The target was a DUF5082 domain-containing protein from Bacillaceae. Its site was a long, mostly helical surface, with a hydrophobic strip bordered by charged and polar side chains.

Target sequence: MDNSYQISQLTSEISTFNGVIKDNNEKIGRLEDSKIKIIADQDELSMQKGAVNQPDLSSETWQGKHTNDFLDKRENIKQEYNNMMNTQVGILLDNIANAIERLKKANLDLSSSIETNRYRIRQLREMEDD

Starting minibinder, 74 residues: NIKKDLKQDKQAYRIVKLIIKLKKRVMDMLKDSDSEAHKKAYKKRDKLRKIFVRLLATITDVIRVAYGKNPEDD

The predicted pose of the binder on its target:
Amino acid sequence: MDNSYQISQLTSEISTFNGVIKDNNEKIGRLEDSKIKIIADQDELSMQKGAVNQPDLSSETWQGKHTNDFLDKRENIKQEYNNMMNTQVGILLDNIANAIERLKKANLDLSSSIETNRYRIRQLREMEDD
Amino acid sequence: NIKKDLKQDKQAYRIVKLIIKLKKRVMDMLKDSDSEAHKKAYKKRDKLRKIFVRLLATITDVIRVAYGKNPEDD
């Protein structure tokens, strides 16, 4: 009967869907780990932002004609540092969270497709017997 | 789904480039201050460099896992 081929195709799809679910779960785990690491690095960079106020300009041999230019450059770097930590890393963390949610939703859809295929296989097998 | 991945992929690459530029600017500024012979400044500079390198490595892994396919974008 021709249903054997269709049952075989549906069964193969289930195997493929399970493989994709497994791959997506691995990606979710890696992204969750990466999110934790990025938050930890963000916290460490915030604690270290005082380092960008170095050197201390109390040294007299350093006070060349470029002291005002150095202080302006330091302030610009400090502003970029804060933008990176507070804005850009925050955007990245939101994007990671969105990627995790998309992968979880894809897995729910794949699970639903597996159940649809299982139901169709049962229908096709019952048609062959009666 | 693919459109959203591509937009967020480009944004992640821009963030990486921003971090690389910032890392260079911070390291260069702190290197100039290291000529003042403060050992504490040396250790803080090394620590910052390690944190930046670690952060960049993690973000690169995110790009590979979440947004980029190894064969197509490379």
């Amino acid at each position: 009967m021709d249903n054997s081929y269709q049952i075989s195709q549906l069964t193969s799809e289930i195997s493929t869907f399970n493989g994709v679910i497994k791959d997506n779960n691995e990606k979710i785990g890696r992204l969750e780990d990466s999110k934790i690491k990025i938050i930890a690095d963000q916290d460490e960079l915030s604690m270290q932002k005082g380092a960008v106020n170095q050197p201390d300009l109390s040294s007299e041999t350093w006070q060349g004609k470029h002291t005002n230019d150095f202080l302006d450059k330091r302030e610009n770097i400090k502003q970029e540092y804060n933008n990176m930590m507070n804005t850009q890393v925050g955007i990245l963390l939101d994007n990671i969270a969105n990627a995790i949610e998309r992968l979880k939703k894809a897995n729910l859809d794949l699970s639903s497709s597996i159940e649809t295929n299982r139901y169709r296989i049962r229908q096709l097998r019952e048609m062959e017997d009666d | 789904n693919i459109k959203k991945d591509l937009k967020q992929d480009k944004q992640a690459y821009r963030i990486v480039k921003l971090i690389i530029k910032l890392k260079k600017r911070v390291m260069d500024m702190l290197k100039d201050s290291d000529s003042e012979a403060h050992k504490k400044a040396y250790k803080k500079r090394d620590k910052l460099r390690k944190i930046f390198v670690r952060l960049l490595a993690t973000i690169t892994d995110v790009i590979r896992v979440a947004y980029g396919k190894n064969p197509e974008d490379d």

The binder laid two helices along this surface. The first set Ile15, Ile19 and Leu22 against the region around target Met84 and Gln88. The second ran from target Gln48 to Lys27, mixing hydrophobic contacts with salt bridges. All structures and binding effects here came from computation, not from measurement.

## Mutant 1: position 35

The first change was serine 35 to aspartate, in a binder loop with no lasting hold on the target. It made for an essentially unchanged binder in the prediction. The aspartate found no steady partner either, which probably explained the indifference, and the starting design remained the incumbent.

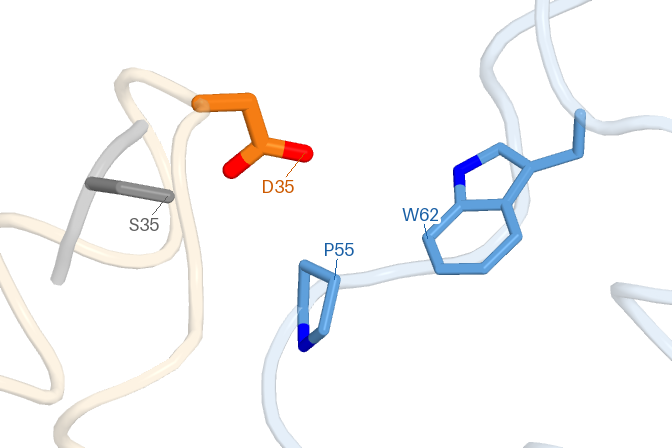
Serine 35 to aspartate near target Pro55 and Trp62, with the old binder overlaid on the new pose, the old side chain gray, the new one orange and target residues blue. Each close-up shows one of several predicted models, with close polar atoms joined by dashes; the discussion ignores those that don't recur across predictions.

## Mutant 2: positions 4 and 67

Lysine 4 to glutamine came with tyrosine 67 to phenylalanine. The lysine had rested against target Arg102, while the tyrosine grazed target Asn95 and Arg102. This mutant was predicted to bind about as well as the incumbent and was set aside. Binder Gln4 still met target Arg102, and the phenylalanine leaned on target Asn95, suggesting that neither the charge nor the hydroxyl had been essential.

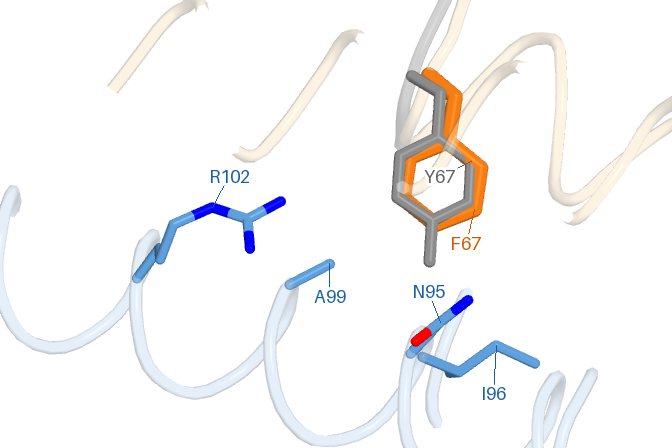
Tyrosine 67 to phenylalanine, beside target Asn95, Ile96, Ala99 and Arg102.

## Mutant 3: positions 5 and 52

Next were aspartate 5 to asparagine and phenylalanine 52 to isoleucine. The aspartate had formed a salt bridge with target Arg102, and the ring had sat among target Leu45, Tyr81 and Met84. With this pair, predicted binding got far worse, and both were dropped. The binder could no longer be placed reliably. Losing the charge, the aromatic bulk or both could have been responsible.

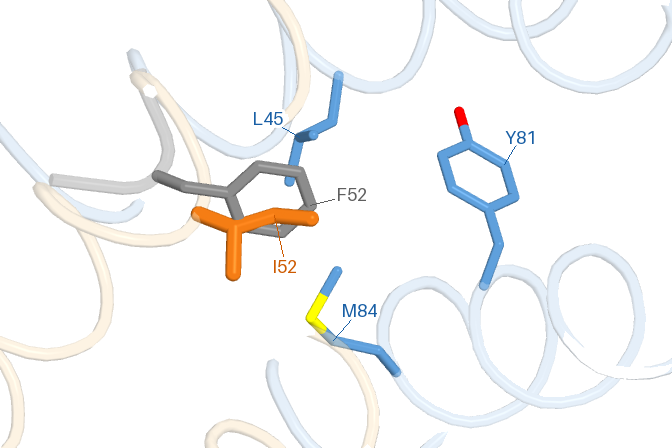
Phenylalanine 52 to isoleucine, with target Leu45, Tyr81 and Met84.

## Mutant 4: position 25

Arginine 25 to glutamate reversed a charge on the first helix. The arginine had hydrogen-bonded to target Asn76, touched Ile77 and formed a salt bridge with Glu80. Relative to the incumbent, the change was predicted to favor complex formation, and it was carried forward.

Binder Glu25 still touched target Ile77 but sat near the like charge of target Glu80, hardly an obvious gain. However, binder Lys21 now paired with that glutamate, and binder Ile15 and Ala41 reached target Val89 and Gln54, respectively. These adjustments may have outweighed the repulsion and the contacts lost elsewhere.

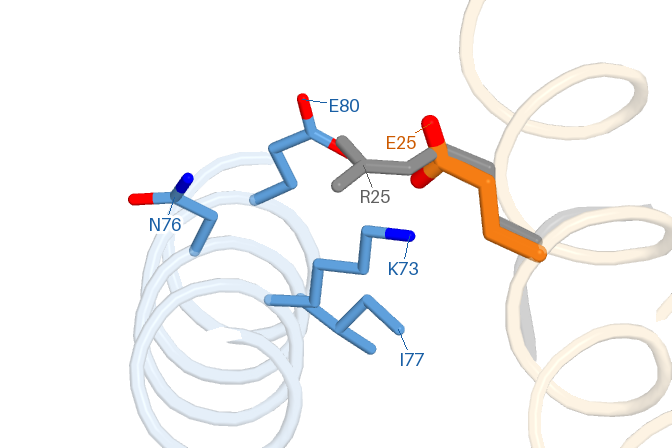
Arginine 25 to glutamate, with target Lys73, Asn76, Ile77 and Glu80.

## Mutant 5: position 48

Leucine 48 to isoleucine reshaped a second-helix side chain that lay against target Gln48, Ala51 and Tyr81. It made for a worse predicted binder, so leucine stayed. The isoleucine kept only target Gln48, and binder His38 and Ala41 lost contacts with the target's loop. Branching right beside the backbone may have fitted this spot poorly.

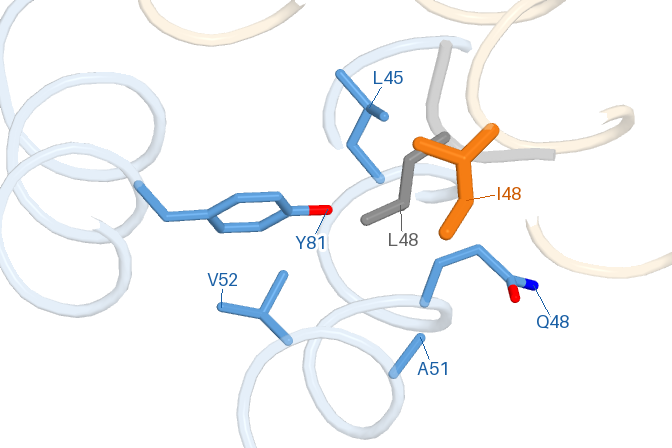
Leucine 48 to isoleucine, near target Gln48, Ala51 and Tyr81.

## Mutant 6: positions 44, 51 and 54

This mutant combined lysine 44 to glutamate, isoleucine 51 to valine and arginine 54 to lysine, all on the second helix. The lysine had touched target Ala51, the isoleucine had covered target Asp41, Glu44 and Leu45, and the arginine had paired with both those acids. It was expected to bind less avidly than the incumbent and was discarded. All three replacements kept the same partners, so the contacts did not explain the decline.

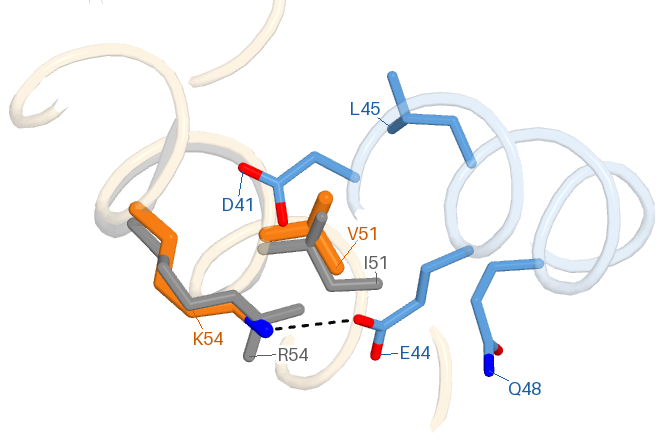
Isoleucine 51 to valine and arginine 54 to lysine, facing target Asp41, Glu44 and Leu45.

## Mutant 7: positions 48, 59 and 73

Leucine 48 to lysine came with isoleucine 59 to aspartate and aspartate 73 to glutamine. The leucine had met target Gln48, Ala51 and Tyr81, the isoleucine had met target Leu92, and the tail aspartate had no regular partner. Here computed binding got much worse, and the incumbent stood. No trustworthy arrangement of the complex emerged. Putting charges at two hydrophobic contacts was a plausible cause, since burying a charge strips away its water.

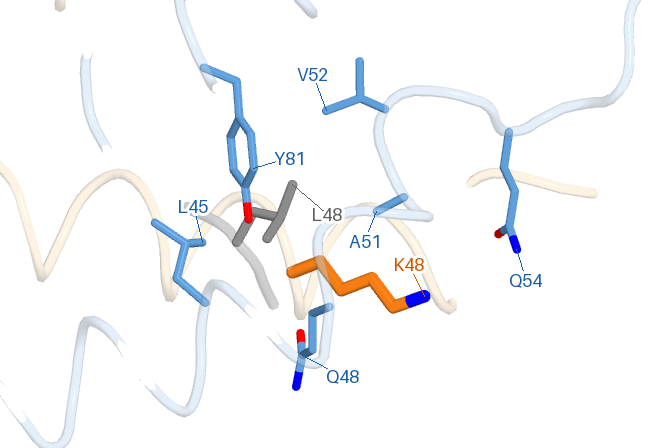
Leucine 48 to lysine, near target Gln48, Ala51, Val52 and Tyr81.

## Mutant 8: position 35

Serine 35 to aspartate returned, now in the binder carrying Glu25, where the loop serine still lacked a steady contact. In the model it seemed to leave complex formation unaffected, and it was not kept. The aspartate only brushed target Glu60 and Thr61, presumably too lightly to matter.

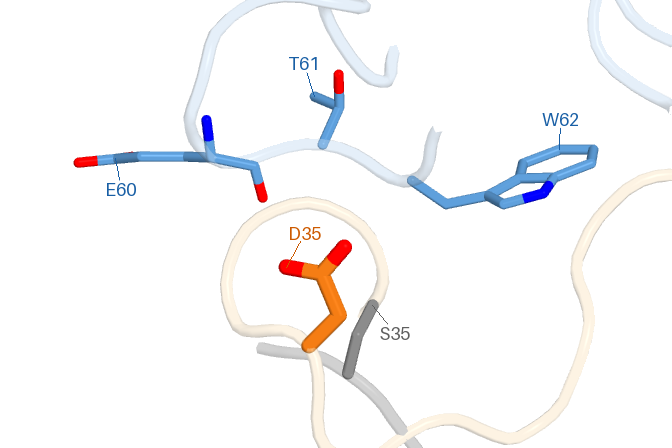
Serine 35 to aspartate, near target Glu60, Thr61 and Trp62.

## Mutant 9: positions 48 and 59

Leucine 48 to proline was paired with isoleucine 59 to threonine. The leucine had lain against target Gln48, Ala51 and Tyr81, and the isoleucine against target Leu92. Together the changes made for a better predicted binder, which became the incumbent.

The proline retained target Gln48 and Ala51, and the threonine retained target Leu92. Farther off, binder Asp5 gained a salt bridge to target Arg102 and binder Gln8 a backbone hydrogen bond with target Asn95, while some first-helix hydrophobic contacts disappeared. Proline usually strains or bends a helix, so it may have reseated the binder, but neither change was tested alone.

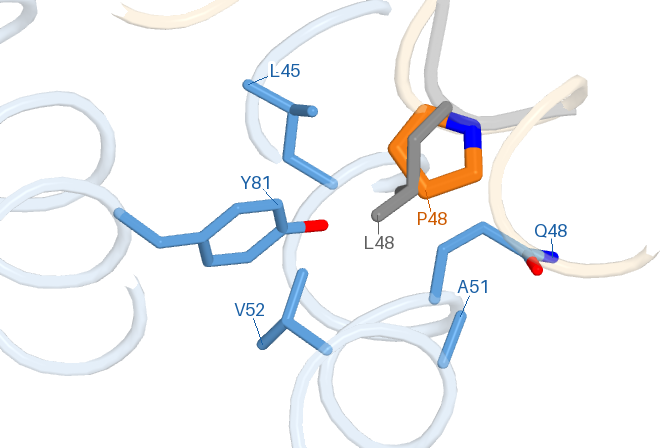
Leucine 48 to proline, near target Gln48, Ala51 and Tyr81.

## Mutant 10: positions 25, 38 and 48

The changes were glutamate 25 to phenylalanine, histidine 38 to leucine and proline 48 to valine. On the target, the glutamate had touched Ile77, the histidine Pro55 and Phe70, and the proline Gln48 and Ala51. This mutant was predicted to bind far less avidly than the incumbent and was dropped.

The new ring met target Ile77, Glu80 and Tyr81, the leucine kept only Phe70, and the valine met Gln48 and Tyr81. Meanwhile, binder Asp5 and Gln8 lost their recently gained links. Local packing may have come at the expense of the fit elsewhere.

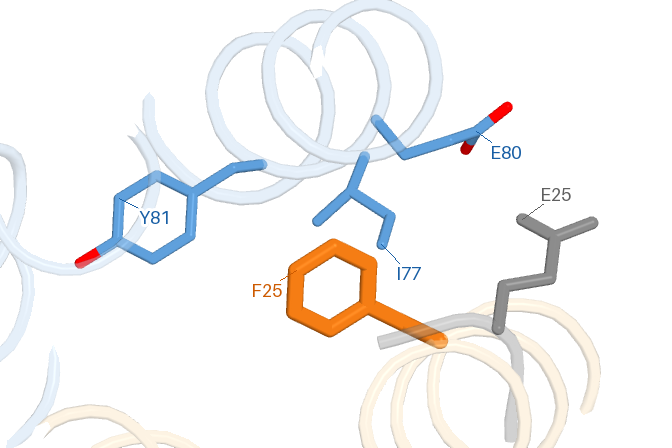
Glutamate 25 to phenylalanine near target Ile77, Glu80 and Tyr81, with the old binder overlaid on the new pose.

## Mutant 11: positions 26 and 62

Valine 26 to lysine accompanied valine 62 to isoleucine. The former valine had skimmed target Val52 and Ile77, and the latter had nestled against target Leu31 and Ile96. Predicted binding stayed about where it was, and neither was kept. The lysine had no steady partner, while the isoleucine met target Ser34 and Ile96. The binder shifted, trading contacts near its N-terminus in an apparently even exchange.

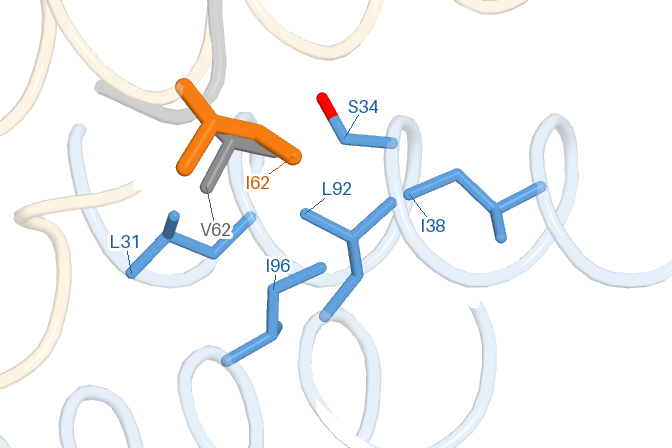
Valine 62 to isoleucine, among target Leu31, Ser34 and Ile96.

## Mutant 12: position 65

Valine 65 to methionine lengthened a side chain that sat against target Lys27, Arg30 and Leu31, late in the second helix. Relative to the incumbent, it was computed to strongly disfavor complex formation, so valine stayed. The methionine lost target Lys27, and binder Gln8 let go of target Asn95 and Asn98. The longer chain may have pushed this end of the interface out of register.

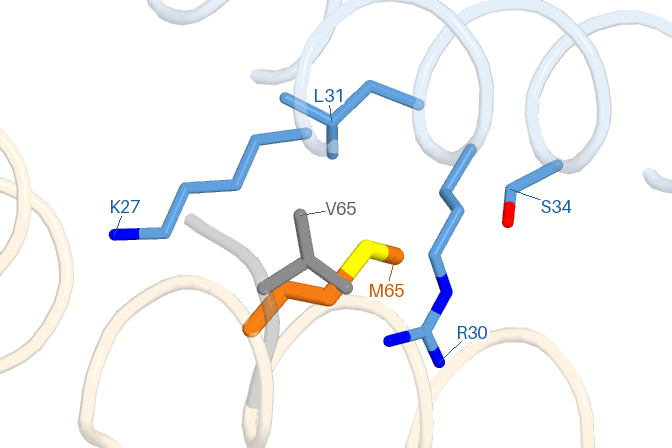
Valine 65 to methionine, with target Lys27, Arg30, Leu31 and Ser34.

## Mutant 13: position 45

Arginine 45 to tyrosine replaced a second-helix residue that hydrogen-bonded to the backbone of target Ala51, Val52 and Gln54. It made for a far worse predicted binder and was set aside. The tyrosine held only target Val52, and binder Gln8 and Leu30 also lost contacts. In this setting, a single hydroxyl probably could not replace arginine's spread of hydrogen-bond donors.

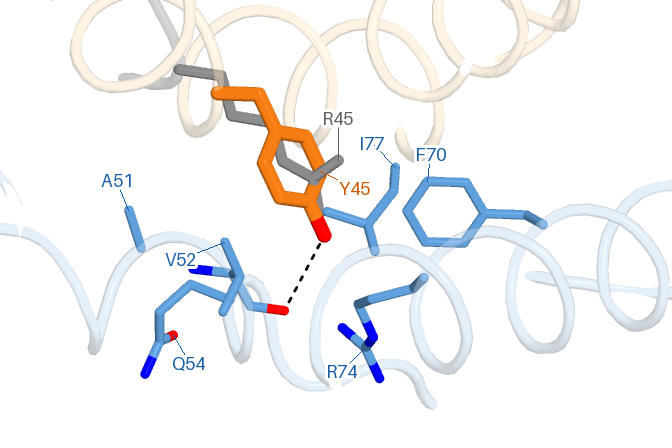
Arginine 45 to tyrosine, near target Ala51, Val52, Gln54 and Phe70.

## Mutant 14: positions 23, 27 and 45

Lysine 23 to leucine and methionine 27 to leucine were combined with arginine 45 to tyrosine. Neither first-helix residue had steadily touched the target, while the arginine held the backbone of target Ala51, Val52 and Gln54. This mutant was predicted to bind far more avidly than the incumbent and replaced it.

Binder Leu23 reached target Ile77, while binder Leu27 had no steady partner. The tyrosine hydrogen-bonded to the backbone of target Val52 and also met Phe70. The whole binder shifted, bringing its Ile2 onto target Arg102 and its Asp5 onto target Asn95. Since the tyrosine alone had fared badly, the leucine pair made the difference, perhaps by favoring a new seating of the first helix. Their separate shares remained unknown.

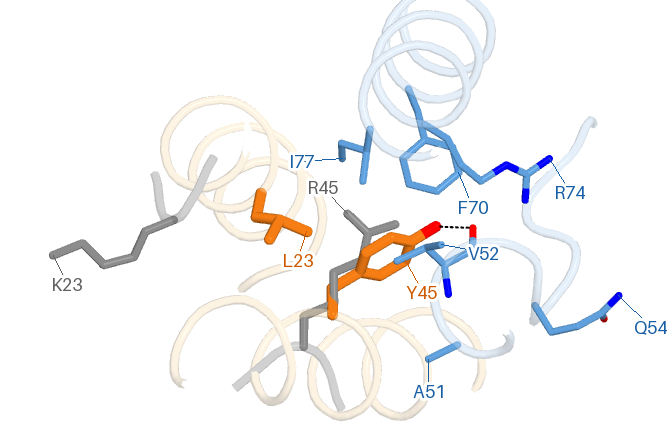
Arginine 45 to tyrosine and lysine 23 to leucine, with target Val52, Phe70 and Ile77.

## Mutant 15: position 44

Lysine 44 to tryptophan enlarged a residue that touched target Ala51. Modelled binding remained much as it was, and lysine stayed. The ring added target Gln54 and Pro55, but binder Ala41 lost target Leu57, possibly cancelling any benefit.

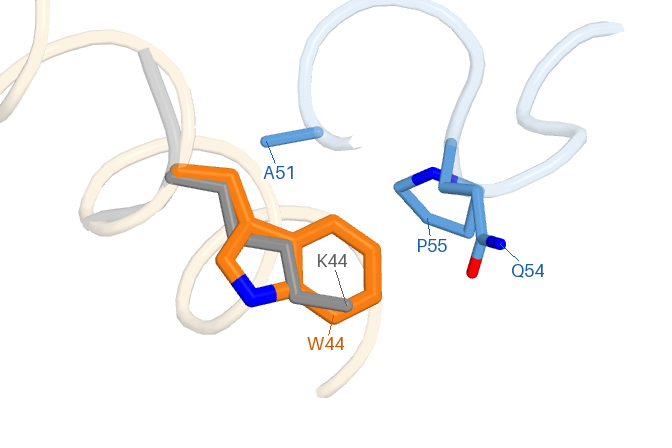
Lysine 44 to tryptophan, beside target Ala51, Gln54 and Pro55.

## Mutant 16: position 45

Tyrosine 45 to glutamine removed the ring that engaged target Val52 and Phe70. Relative to the incumbent, it was predicted to leave complex formation largely unaffected, and it was not adopted. The glutamine hydrogen-bonded to the backbone of target Ala51 and Gln54 and still touched Val52. With both leucines present, the tyrosine therefore seemed replaceable.

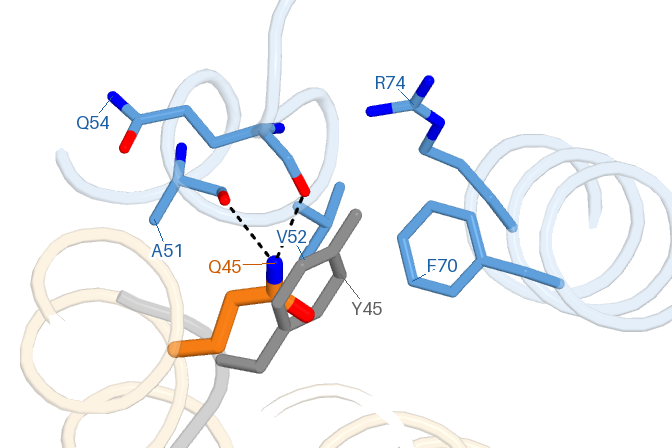
Tyrosine 45 to glutamine, near target Ala51, Val52, Gln54 and Phe70.

## Mutant 17: position 54

Arginine 54 to tyrosine replaced the binder's salt-bridge partner for target Asp41 and Glu44. It made for a roughly unchanged binder in the prediction, so arginine stayed. The tyrosine only grazed target Asp41, but binder Lys47 paired with target Glu44, which may have compensated.

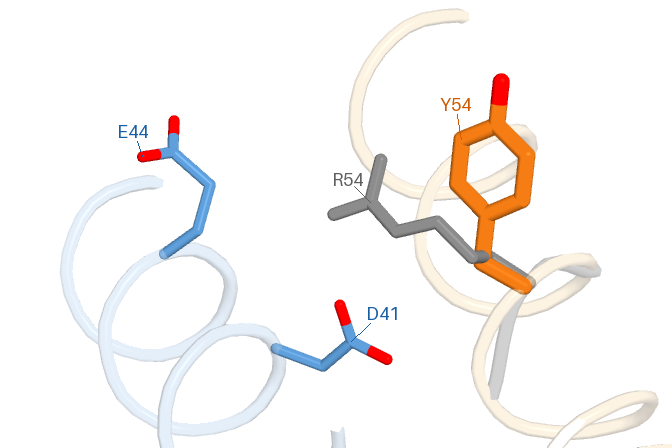
Arginine 54 to tyrosine, facing target Asp41 and Glu44.

## Mutant 18: positions 37, 52 and 55

Alanine 37 to glycine came with phenylalanine 52 to leucine and leucine 55 to phenylalanine. On the target, the alanine had brushed Leu57, the ring had met Leu45, Tyr81 and Met85, and the leucine had met Ile38. The mutant was expected to bind about as well as the incumbent and was not kept.

The glycine remained marginal. Binder Leu52 touched target Leu45 and Met84, while binder Phe55 spread across target Ile38, Asp41, Val89 and Leu92. Bulk gained at one position may have offset bulk lost a helical turn away.

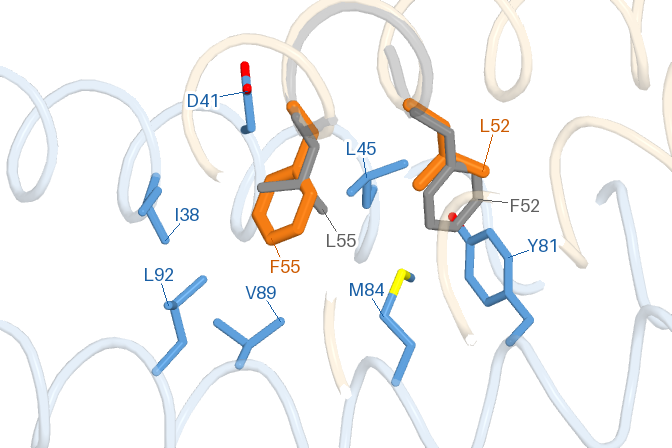
Leucine 55 to phenylalanine and phenylalanine 52 to leucine, among target Ile38, Leu45, Tyr81, Met84 and Leu92.

## What the target wanted

The best design was mutant 14, predicted to bind far better than the start and with a confidently modelled interface. It carried the new residues Leu23, Glu25, Leu27, Tyr45, Pro48 and Thr59.

Final sequence: NIKKDLKQDKQAYRIVKLIIKLLKEVLDMLKDSDSEAHKKAYKKYDKPRKIFVRLLATTTDVIRVAYGKNPEDD

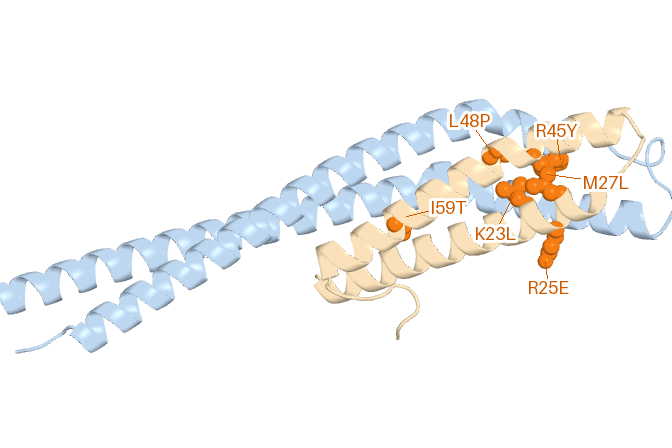
The whole final complex, with the target pale blue, the binder pale orange and side chains that differ from the start as orange spheres.

The predictions favored hydrophobic faces on both binder helices. On the first, Ile15, Ile19, Leu22, Leu23 and Met29 ran from target Met84 past Ile77 to Phe70 and Trp62. On the second, Ile51, Phe52, Leu55, Val62 and Val65 covered target Leu45, Tyr81, Ile38, Ile96 and Leu31. Around these, binder Asp5, Glu25 and Asp61 ended up paired with target Arg102, Lys73 and Arg30, respectively, and a basic residue at binder position 54 or 47 met target Glu44.

The predictions also favored a compact valine at binder position 65, proline 48 together with threonine 59, and the leucine pair at 23 and 27. With that pair present, either tyrosine or glutamine at 45 could hydrogen-bond to the target's backbone. They disfavored methionine at 65, isoleucine at 48 and tyrosine at 45 without the leucines. Less certainly, because the changes came in groups, they argued against charges at 48 and 59, against neutralizing 5 while shrinking 52, and against the combinations tried at 25, 38 and 48 and at 44, 51 and 54. Extra local contact was no guarantee of better predicted binding, which seemed to depend on how the whole binder sat.